# Substitutions in a minibinder against a DUF2383 domain-containing protein

Target, a DUF2383 domain-containing protein from a Candidatus Melainabacteria bacterium: MTRLLEQSRNSLEQAKDQHKEKNEMDNEFVHEFNSLLAGERSCVETYDLALGKARQADVLETLTYCRNNHMARVALLTSHVLSMGGTPNESAGLWGGFDKFVQDSAPNERDSVAMLEQAEAERLVNYEAQRDLVIGPVRVCILNELLPAQHETHLALSTLLKNLPKAA

Starting minibinder, 64 residues: MTKREQFRAVYEKLKDIDPDDLTLEMFRDAMREVFGDDYDDEIERNLPELHRRMKRFMRFMRAQ

This is the structural model for those sequences.
Amino acid sequence: MTRLLEQSRNSLEQAKDQHKEKNEMDNEFVHEFNSLLAGERSCVETYDLALGKARQADVLETLTYCRNNHMARVALLTSHVLSMGGTPNESAGLWGGFDKFVQDSAPNERDSVAMLEQAEAERLVNYEAQRDLVIGPVRVCILNELLPAQHETHLALSTLLKNLPKAA
Amino acid sequence: MTKREQFRAVYEKLKDIDPDDLTLEMFRDAMREVFGDDYDDEIERNLPELHRRMKRFMRFMRAQ
Repeated sequence: MTRLLEQSRNSLEQAKDQHKEKNEMDNEFVHEFNSLLAGERSCVETYDLALGKARQADVLETLTYCRNNHMARVALLTSHVLSMGGTPNESAGLWGGFDKFVQDSAPNERDSVAMLEQAEAERLVNYEAQRDLVIGPVRVCILNELLPAQHETHLALSTLLKNLPKAA
Repeated sequence: MTKREQFRAVYEKLKDIDPDDLTLEMFRDAMREVFGDDYDDEIERNLPELHRRMKRFMRFMRAQ
């Protein structure tokens, strides 16, 4: 085989390997985006349960703001999954079940808000940790979109909770 | 059973145990018993975090 034919065959094999690696990386990013998407869907569902218990105007207003903020994250993450050729996860998954179980146990409006605030604080910590572990478009999304939004909802709930005295 | 109902069943098995005494293995055993065939690799990967959050929830409920 001539040197030119051998070089052409080697170049083709390198292109196939690079295409395979890109597809595998995109599949990993899709899985990571879908994991984030399931968590944000869980959060929306948990806010819906808490809104069913909400009675005070400032609680209704703040929980609606935070729910809509999480819905925007759901839309953003859905668009990332679609743009990479993936199928968006439509369920809240494992964490959805746990978070709903927790909310069901809240006996009143203040405790429902307290459980949400705790979940927001944990999500903030988890996004900070994931920022340091992930790469590429997932890391960019966490840095530029999810973390700033998470700071906003955590602050909103912390502030709301400080204004809700414990029931006597 | 939904996952929501399964987590409630796990809590009901564990609620009388002091959260500080609830080991990861005790939690795993309760999870396997309740989830049965639904206990999968996703649950196992997340078990340490689920354990930590269940203990925090149990402490919250005891403080009521």

The site is a largely helical surface where target Leu94, Trp95, Phe98, Phe101 and Val102 form a hydrophobic strip, bordered by Lys100, Asp104, Ser105, Met115, Gln118 and Glu122. The binder meets it with helix 1 (contacts from Lys3 to Tyr11) and helix 3 (Glu42 to Met61).

All structures and binding effects are computed from modelled interfaces, not measured. Each candidate is built on and compared with the reference, the best design so far.

## 1. Candidate R8L/F60H

With R8L/F60H, affinity for the target is predicted to stay put. Binder Leu8 lies against target Phe101 as the arginine did. His60 only grazes target Asp111 and Met115, whereas Phe60 rested on Met115, but binder Phe57 now reaches that methionine and may compensate. The starting design remains the reference.

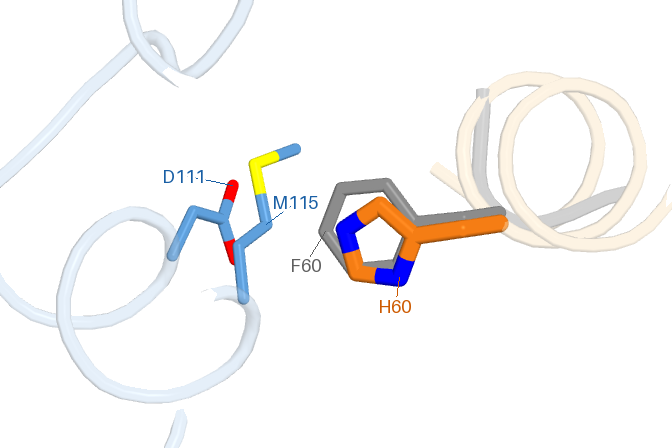
F60H beside target Asp111 and Met115, with the old side chain gray, the new one orange and target residues blue. Throughout, dashed lines are the polar contacts of just the one model drawn; a bond that most other predictions lack is treated as absent in the text.

## 2. Candidate N46L/M61Q

N46L/M61Q is tried, and modelled binding holds steady. Although more hydrophobic, binder Leu46 makes less contact with target Leu94 and Trp95 than Asn46 did, and Gln61 only brushes target Ser105, where Met61 packed. New contacts elsewhere, including binder Phe35 on target Leu94, may offset this. Neither substitution is kept.

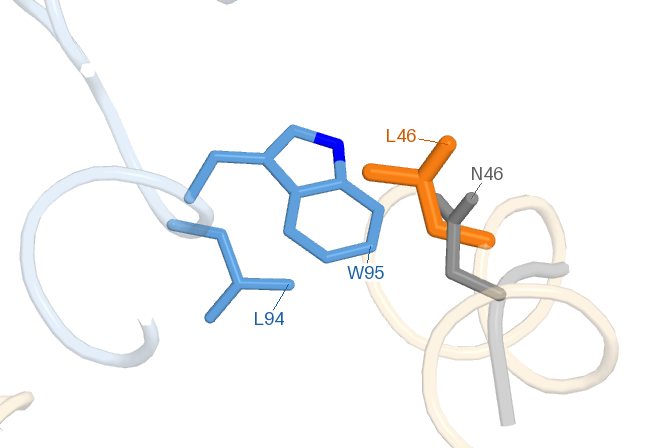
N46L beside target Leu94 and Trp95.

## 3. Candidate R56N/F57W

R56N/F57W: predicted binding deteriorates versus the reference. Binder Asn56 trades a salt bridge with target Glu122 for a hydrogen bond and no longer reaches Gln118. Binder Trp57 keeps the phenylalanine's contacts with target Phe101, Val102 and Ser105 and adds Met115. Either the shorter side chain or the bulkier ring could be responsible, and both are dropped.

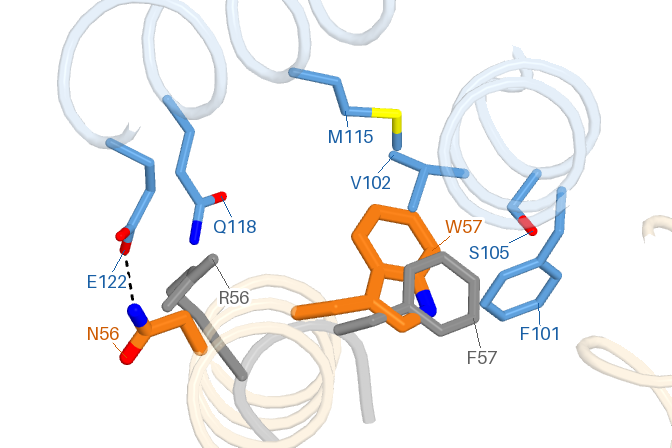
R56N/F57W with target Phe101, Val102, Ser105, Met115, Gln118 and Glu122.

## 4. Candidate K3Y/R4Q

When introduced into this binder, K3Y/R4Q improves predicted binding. Binder Tyr3 covers target Gly93 as well as Leu94, which Lys3 already touched. Binder Gln4 gives up the salt bridge to target Asp104 but stays on Lys100 and gains Phe101, while binder Asn46 acquires a hydrogen bond to target Trp95. Wider coverage of the hydrophobic strip plausibly outweighs the lost charge pair, though neither substitution can be credited alone. This candidate becomes the reference.

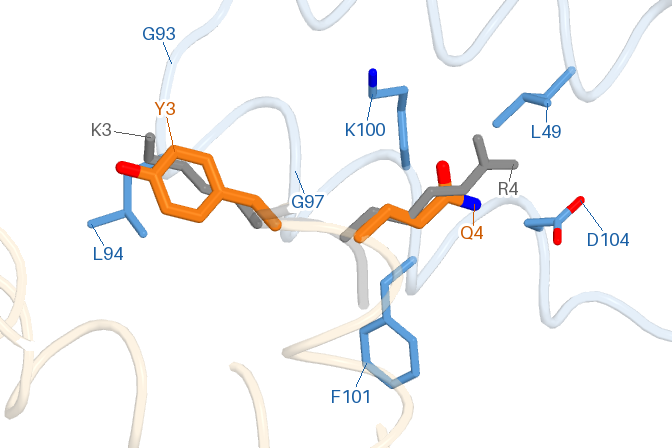
K3Y/R4Q with target Gly93, Leu94, Lys100, Phe101 and Asp104.

## 5. Candidate N46R/R56H

For the N46R/R56H variant, binding is expected to deteriorate. Binder Arg46 lies on target Leu94 and Trp95 without the asparagine's hydrogen bond to Trp95. Binder His56 still touches target Gln118, but both it and binder Arg53 now lack a salt bridge to Glu122. These polar losses may add up, and the reference stands.

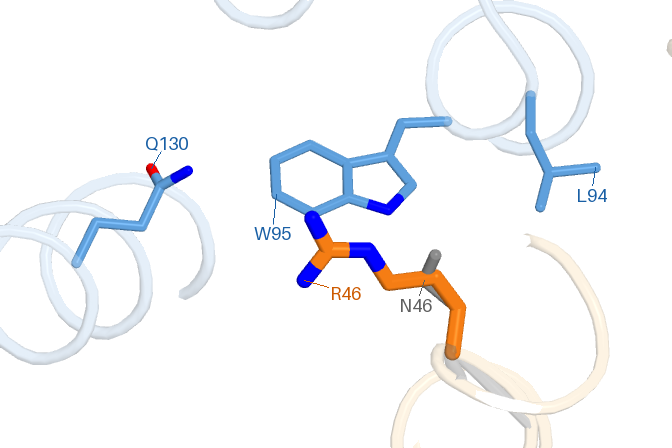
N46R near target Leu94, Trp95 and Gln130, with the old binder overlaid on the new pose.

## 6. Candidate R53I/F57Y

With R53I/F57Y, affinity is predicted to decrease. Binder Ile53 stays on target Trp95 and Phe98 but cannot pair with Glu122 as the arginine did. Binder Tyr57 preserves the ring's contacts and adds a hydrogen bond to target Ser105, which is evidently not enough to favor the pair. Both are discarded.

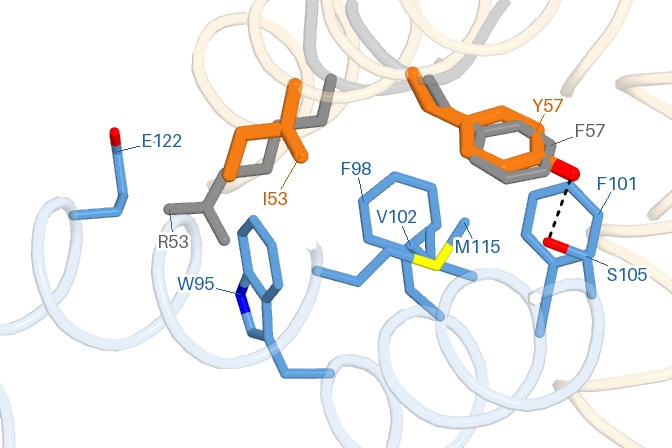
R53I/F57Y with target Trp95, Phe98, Phe101, Val102, Ser105 and Glu122.

## 7. Candidate L50A/F57L

L50A/F57L is tried, and modelled binding drops sharply. Binder Leu50 spans target Trp95 and Phe98, whereas alanine reaches only Trp95. Binder Leu57 gains target Phe98 but loses Ser105. Shrinking both side chains probably leaves the aromatic center of the site poorly covered. The reference is unchanged.

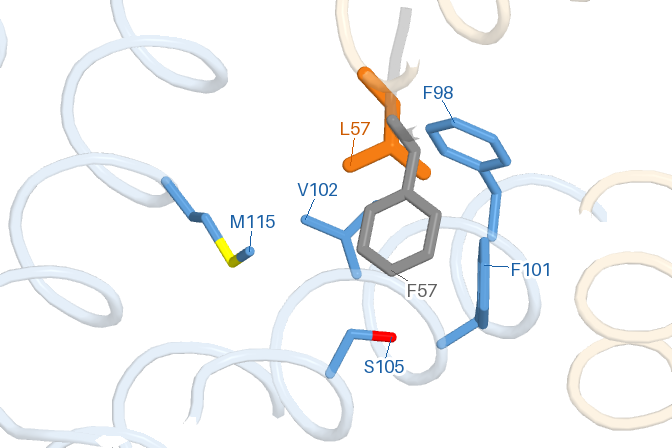
F57L among target Phe98, Phe101, Val102, Ser105 and Met115.

## 8. Candidate Q4R/F57Y

Q4R/F57Y: computed binding falls far below the reference. Binder Arg4 recovers its salt bridge to target Asp104 but leaves Phe101, and binder Asn46 loses its hydrogen bond to target Trp95. Binder Tyr57 again bonds to target Ser105. Partly undoing candidate 4 may be costly, although tyrosine could contribute too. Neither is retained.

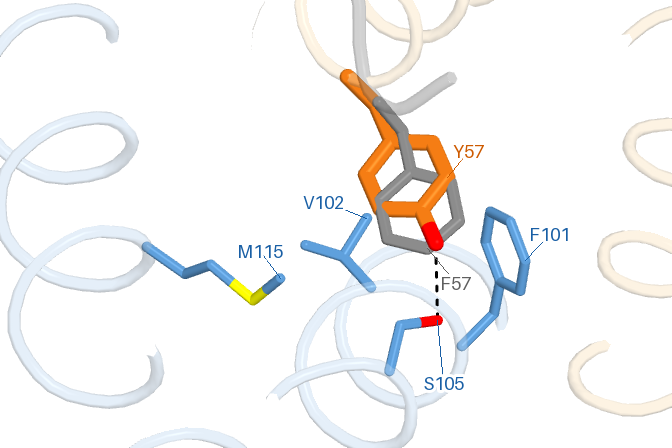
F57Y among target Phe101, Val102, Ser105 and Met115.

## 9. Candidate L50E/R56N

When introduced into the reference, L50E/R56N severely impairs predicted binding. Binder Glu50 loses target Phe98 and sits against Leu94 and Trp95, where a carboxylate probably pays heavily for shedding water. The salt bridges from binder positions 53 and 56 to target Glu122 also disappear. The candidate is set aside.

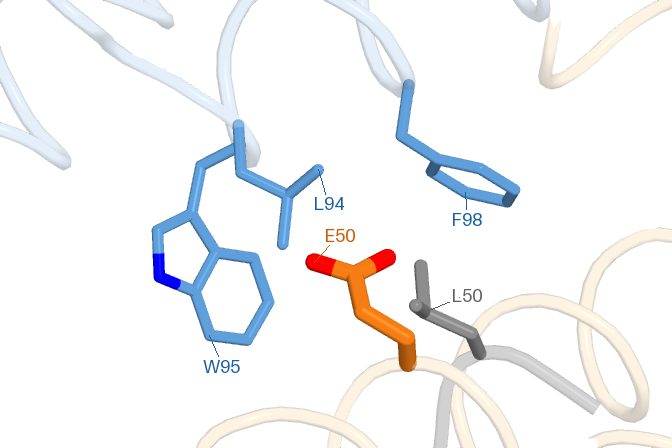
L50E beside target Leu94, Trp95 and Phe98.

## 10. Candidate R56E/Q64G

For the R56E/Q64G variant, binding is expected to remain about the same. Binder Glu56 replaces a salt bridge with a like charge near target Glu122, and Gly64 loses a marginal contact with target Asp111. The bridge from position 56 thus appears dispensable, perhaps because binder Arg53 gains one to target Asp99. The reference stays.

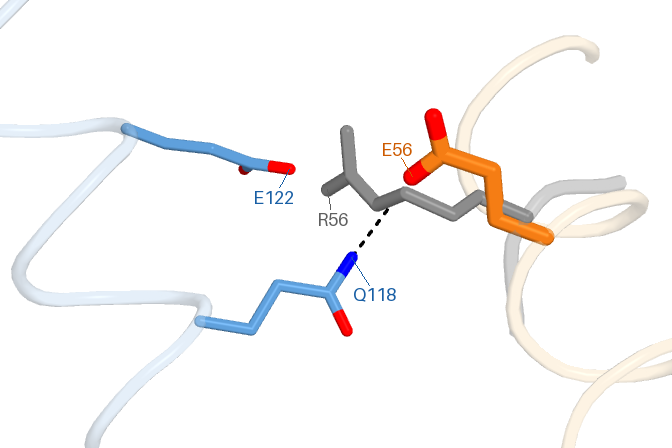
R56E beside target Gln118 and Glu122.

## 11. Candidate F7E/N46R

With F7E/N46R, affinity is predicted to decrease greatly. Binder Phe7 nestles among target Leu94, Gly97, Phe98 and Phe101. In the variant the pose shifts: Glu7 hydrogen-bonds to the target Trp95 backbone, binder positions 4, 7 and 8 leave target Phe101, and binder Arg46 loses Trp95. A charge seems ill suited to this nonpolar hollow, and the pair is rejected.

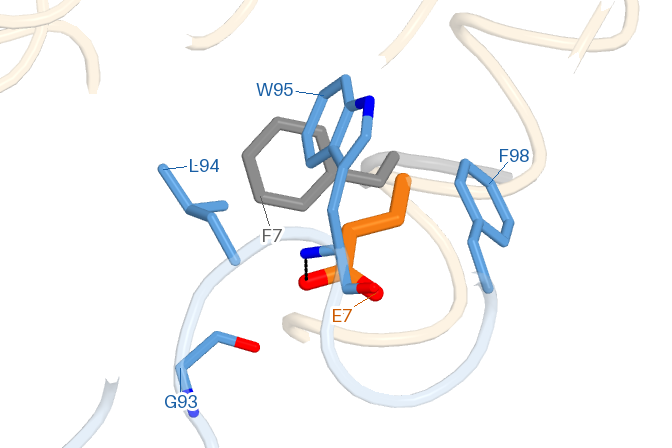
F7E near target Gly93, Leu94, Trp95 and Phe98, with the old binder overlaid on the new pose.

## 12. Candidate Q4D/F57V

Q4D/F57V is tried, and modelled binding drops steeply. Binder Asp4 keeps the glutamine's contacts and forms a salt bridge with target Lys100, but lies near the like charge of Asp104. Binder Val57 retains target Phe101 and Val102 without reaching Ser105. Repulsion and loss of the ring are both plausible causes, and neither substitution is kept.

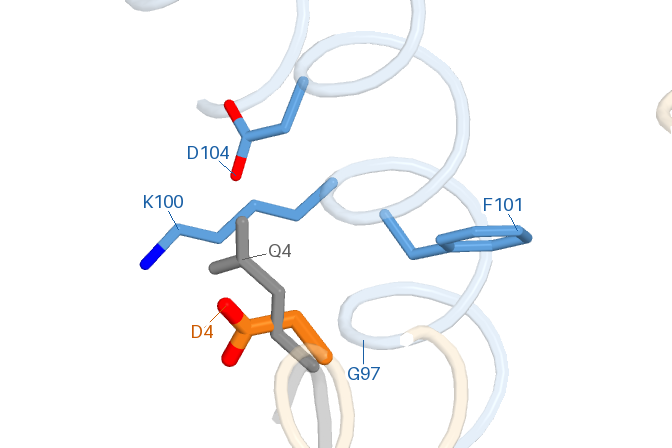
Q4D with target Gly97, Lys100, Phe101 and Asp104.

## 13. Candidate F7R/F60Y

F7R/F60Y: predicted binding deteriorates greatly versus the reference. The binder cannot be placed reliably, so no new contacts can explain the result. Replacing binder Phe7 with a charge in its hydrophobic seat is a likelier cause than adding a hydroxyl to Phe60, near target Asp111 and Met115. The reference stands.

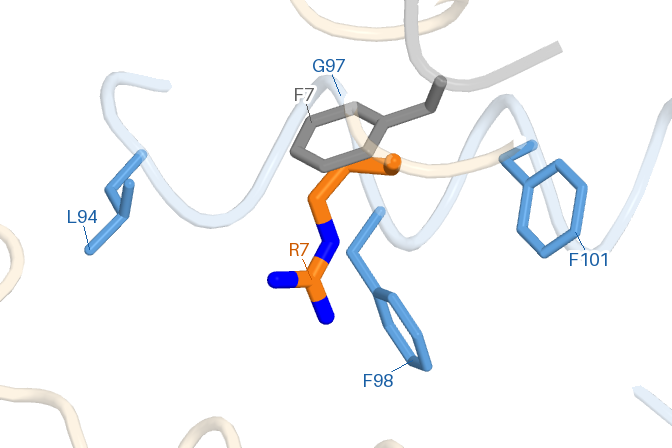
F7R with target Leu94, Gly97, Phe98 and Phe101.

## 14. Candidate Q4D/L50F

When introduced together, Q4D/L50F strongly impairs computed binding. Binder Asp4 again approaches target Asp104, now without bridging to Lys100. Binder Phe50 adds target Leu94 to the leucine's contacts, yet binder Met54 loses target Phe98 and binder Asn46 its hydrogen bond, suggesting that the ring crowds its neighbors. Both are dropped.

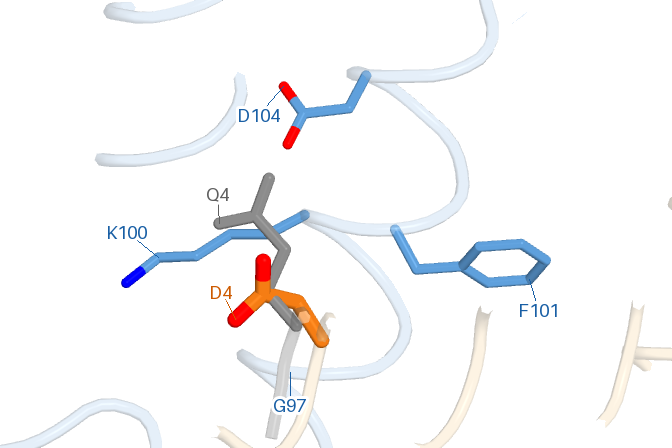
Q4D beside target Gly97, Lys100, Phe101 and Asp104.

## 15. Candidate F7Y/Q64D

For the F7Y/Q64D variant, binding is expected to deteriorate sharply. Binder Tyr7 hydrogen-bonds to the backbone of target Leu94 instead of packing against that residue, and binder Ile43 loses it as well. Binder Asp64 brings a like charge near target Asp111. Even an added hydroxyl may disturb the fit at position 7, though repulsion could share the blame. Neither carries forward.

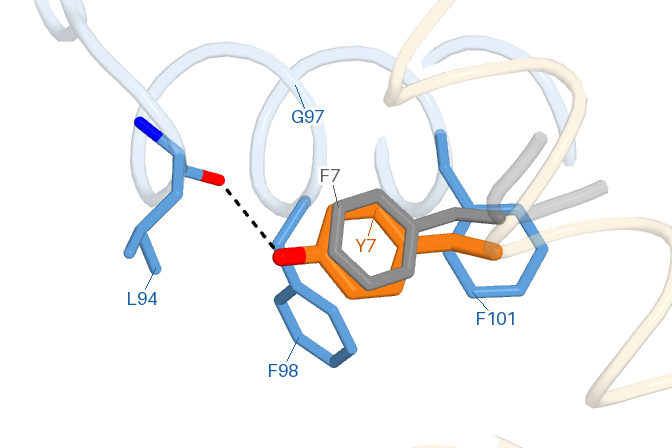
F7Y among target Leu94, Gly97, Phe98 and Phe101.

## 16. Candidate Q4R/I43A/L50F

With Q4R/I43A/L50F, a large decrease in affinity is predicted. Binder Arg4 again exchanges target Phe101 for the Asp104 salt bridge, and Ala43 scarcely reaches target Leu94, where isoleucine packed. Binder Phe50 and Phe35 now touch Leu94, apparently without making up for these changes or the lost Asn46 hydrogen bond. The reference is retained.

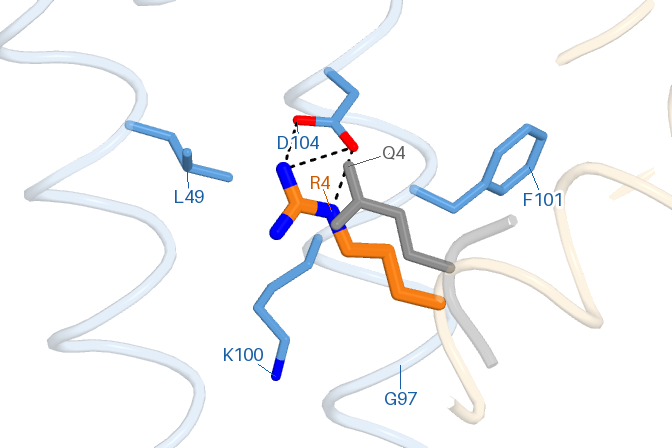
Q4R with target Gly97, Lys100, Phe101 and Asp104.

## 17. Candidate R53Q/R56K/F57H

R53Q/R56K/F57H is tried, and modelled binding rises. Binder Gln53 stays on target Trp95 and Phe98 while giving up its salt bridge to Glu122, and binder Lys56 maintains its own. Binder His57 keeps a ring on target Phe101 and Val102 and hydrogen-bonds to Ser105, which binder Met61 now also touches. A compact polar ring may suit this edge of the hydrophobic strip. However, Tyr57 also bonded to Ser105 in poorer candidates, and the substitutions cannot be separated. This candidate becomes the reference.

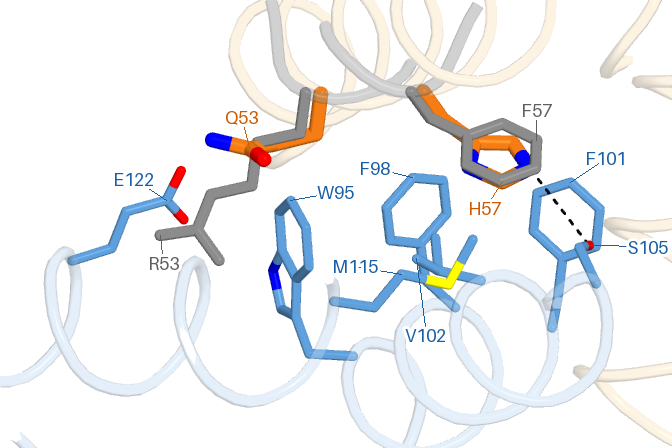
R53Q/F57H with target Trp95, Phe98, Phe101, Val102, Ser105 and Glu122.

## 18. Candidate F7N/R8M

F7N/R8M: predicted binding deteriorates versus the new reference. Binder Asn7 touches target Phe98 and Phe101 but no longer Leu94 or Gly97. Binder Met8 stays on target Phe101 and gains Ser105, while losing the arginine's salt bridge to Asp104. An underfilled hollow at position 7 is a likely contributor, and neither substitution is adopted.

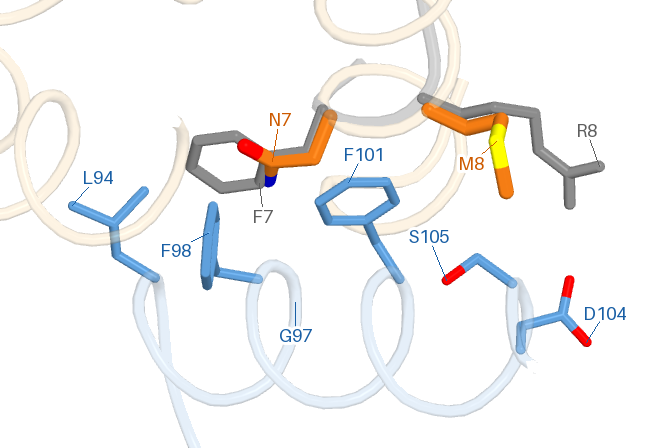
F7N/R8M with target Leu94, Gly97, Phe98, Phe101, Asp104 and Ser105.

## The final design and what the target favors

Candidate 17 is the best overall, carrying K3Y/R4Q/R53Q/R56K/F57H. It is predicted to bind far better than the starting design, and its interface is modelled with confidence.

Final sequence: MTYQEQFRAVYEKLKDIDPDDLTLEMFRDAMREVFGDDYDDEIERNLPELHRQMKKHMRFMRAQ

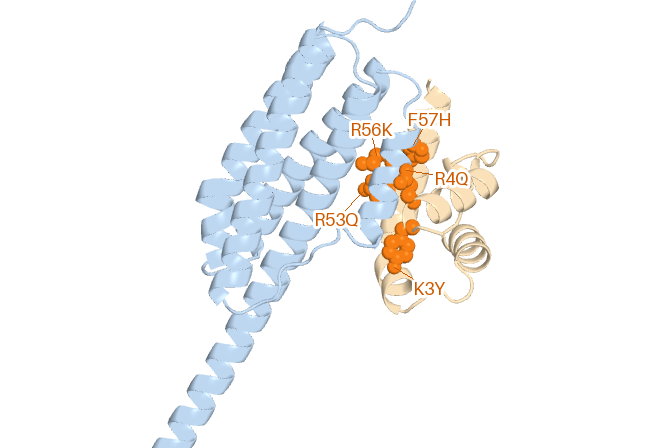
The final complex, with the target pale blue, the binder pale orange and side chains that differ from the start as orange spheres.

Because every candidate combines substitutions, preferences at single positions are inferences. The predictions favor a closely fitted hydrophobic core, with binder Phe7 among target Leu94, Gly97, Phe98 and Phe101, and binder Leu50 across target Trp95 and Phe98. Binder Tyr11, Ile43 and Met54 add nonpolar contact, and Asn46 hydrogen-bonds to target Trp95.

Around that core, they favor side chains that combine packing with some polarity: binder Tyr3 with neutral Gln4 on helix 1, and Gln53, Lys56 and the compact His57 ring together on helix 3. Binder positions 8, 56, 60, 61 and 64 appear more tolerant, each having changed in a candidate with little predicted effect.

The predictions disfavor charged or polar replacements for Phe7, including tyrosine; small, charged or aromatic residues at position 50; arginine or aspartate at position 4; and aliphatic residues or larger rings at position 57. They give little support to gaining a salt bridge or hydrogen bond at the expense of packing on the target's hydrophobic strip.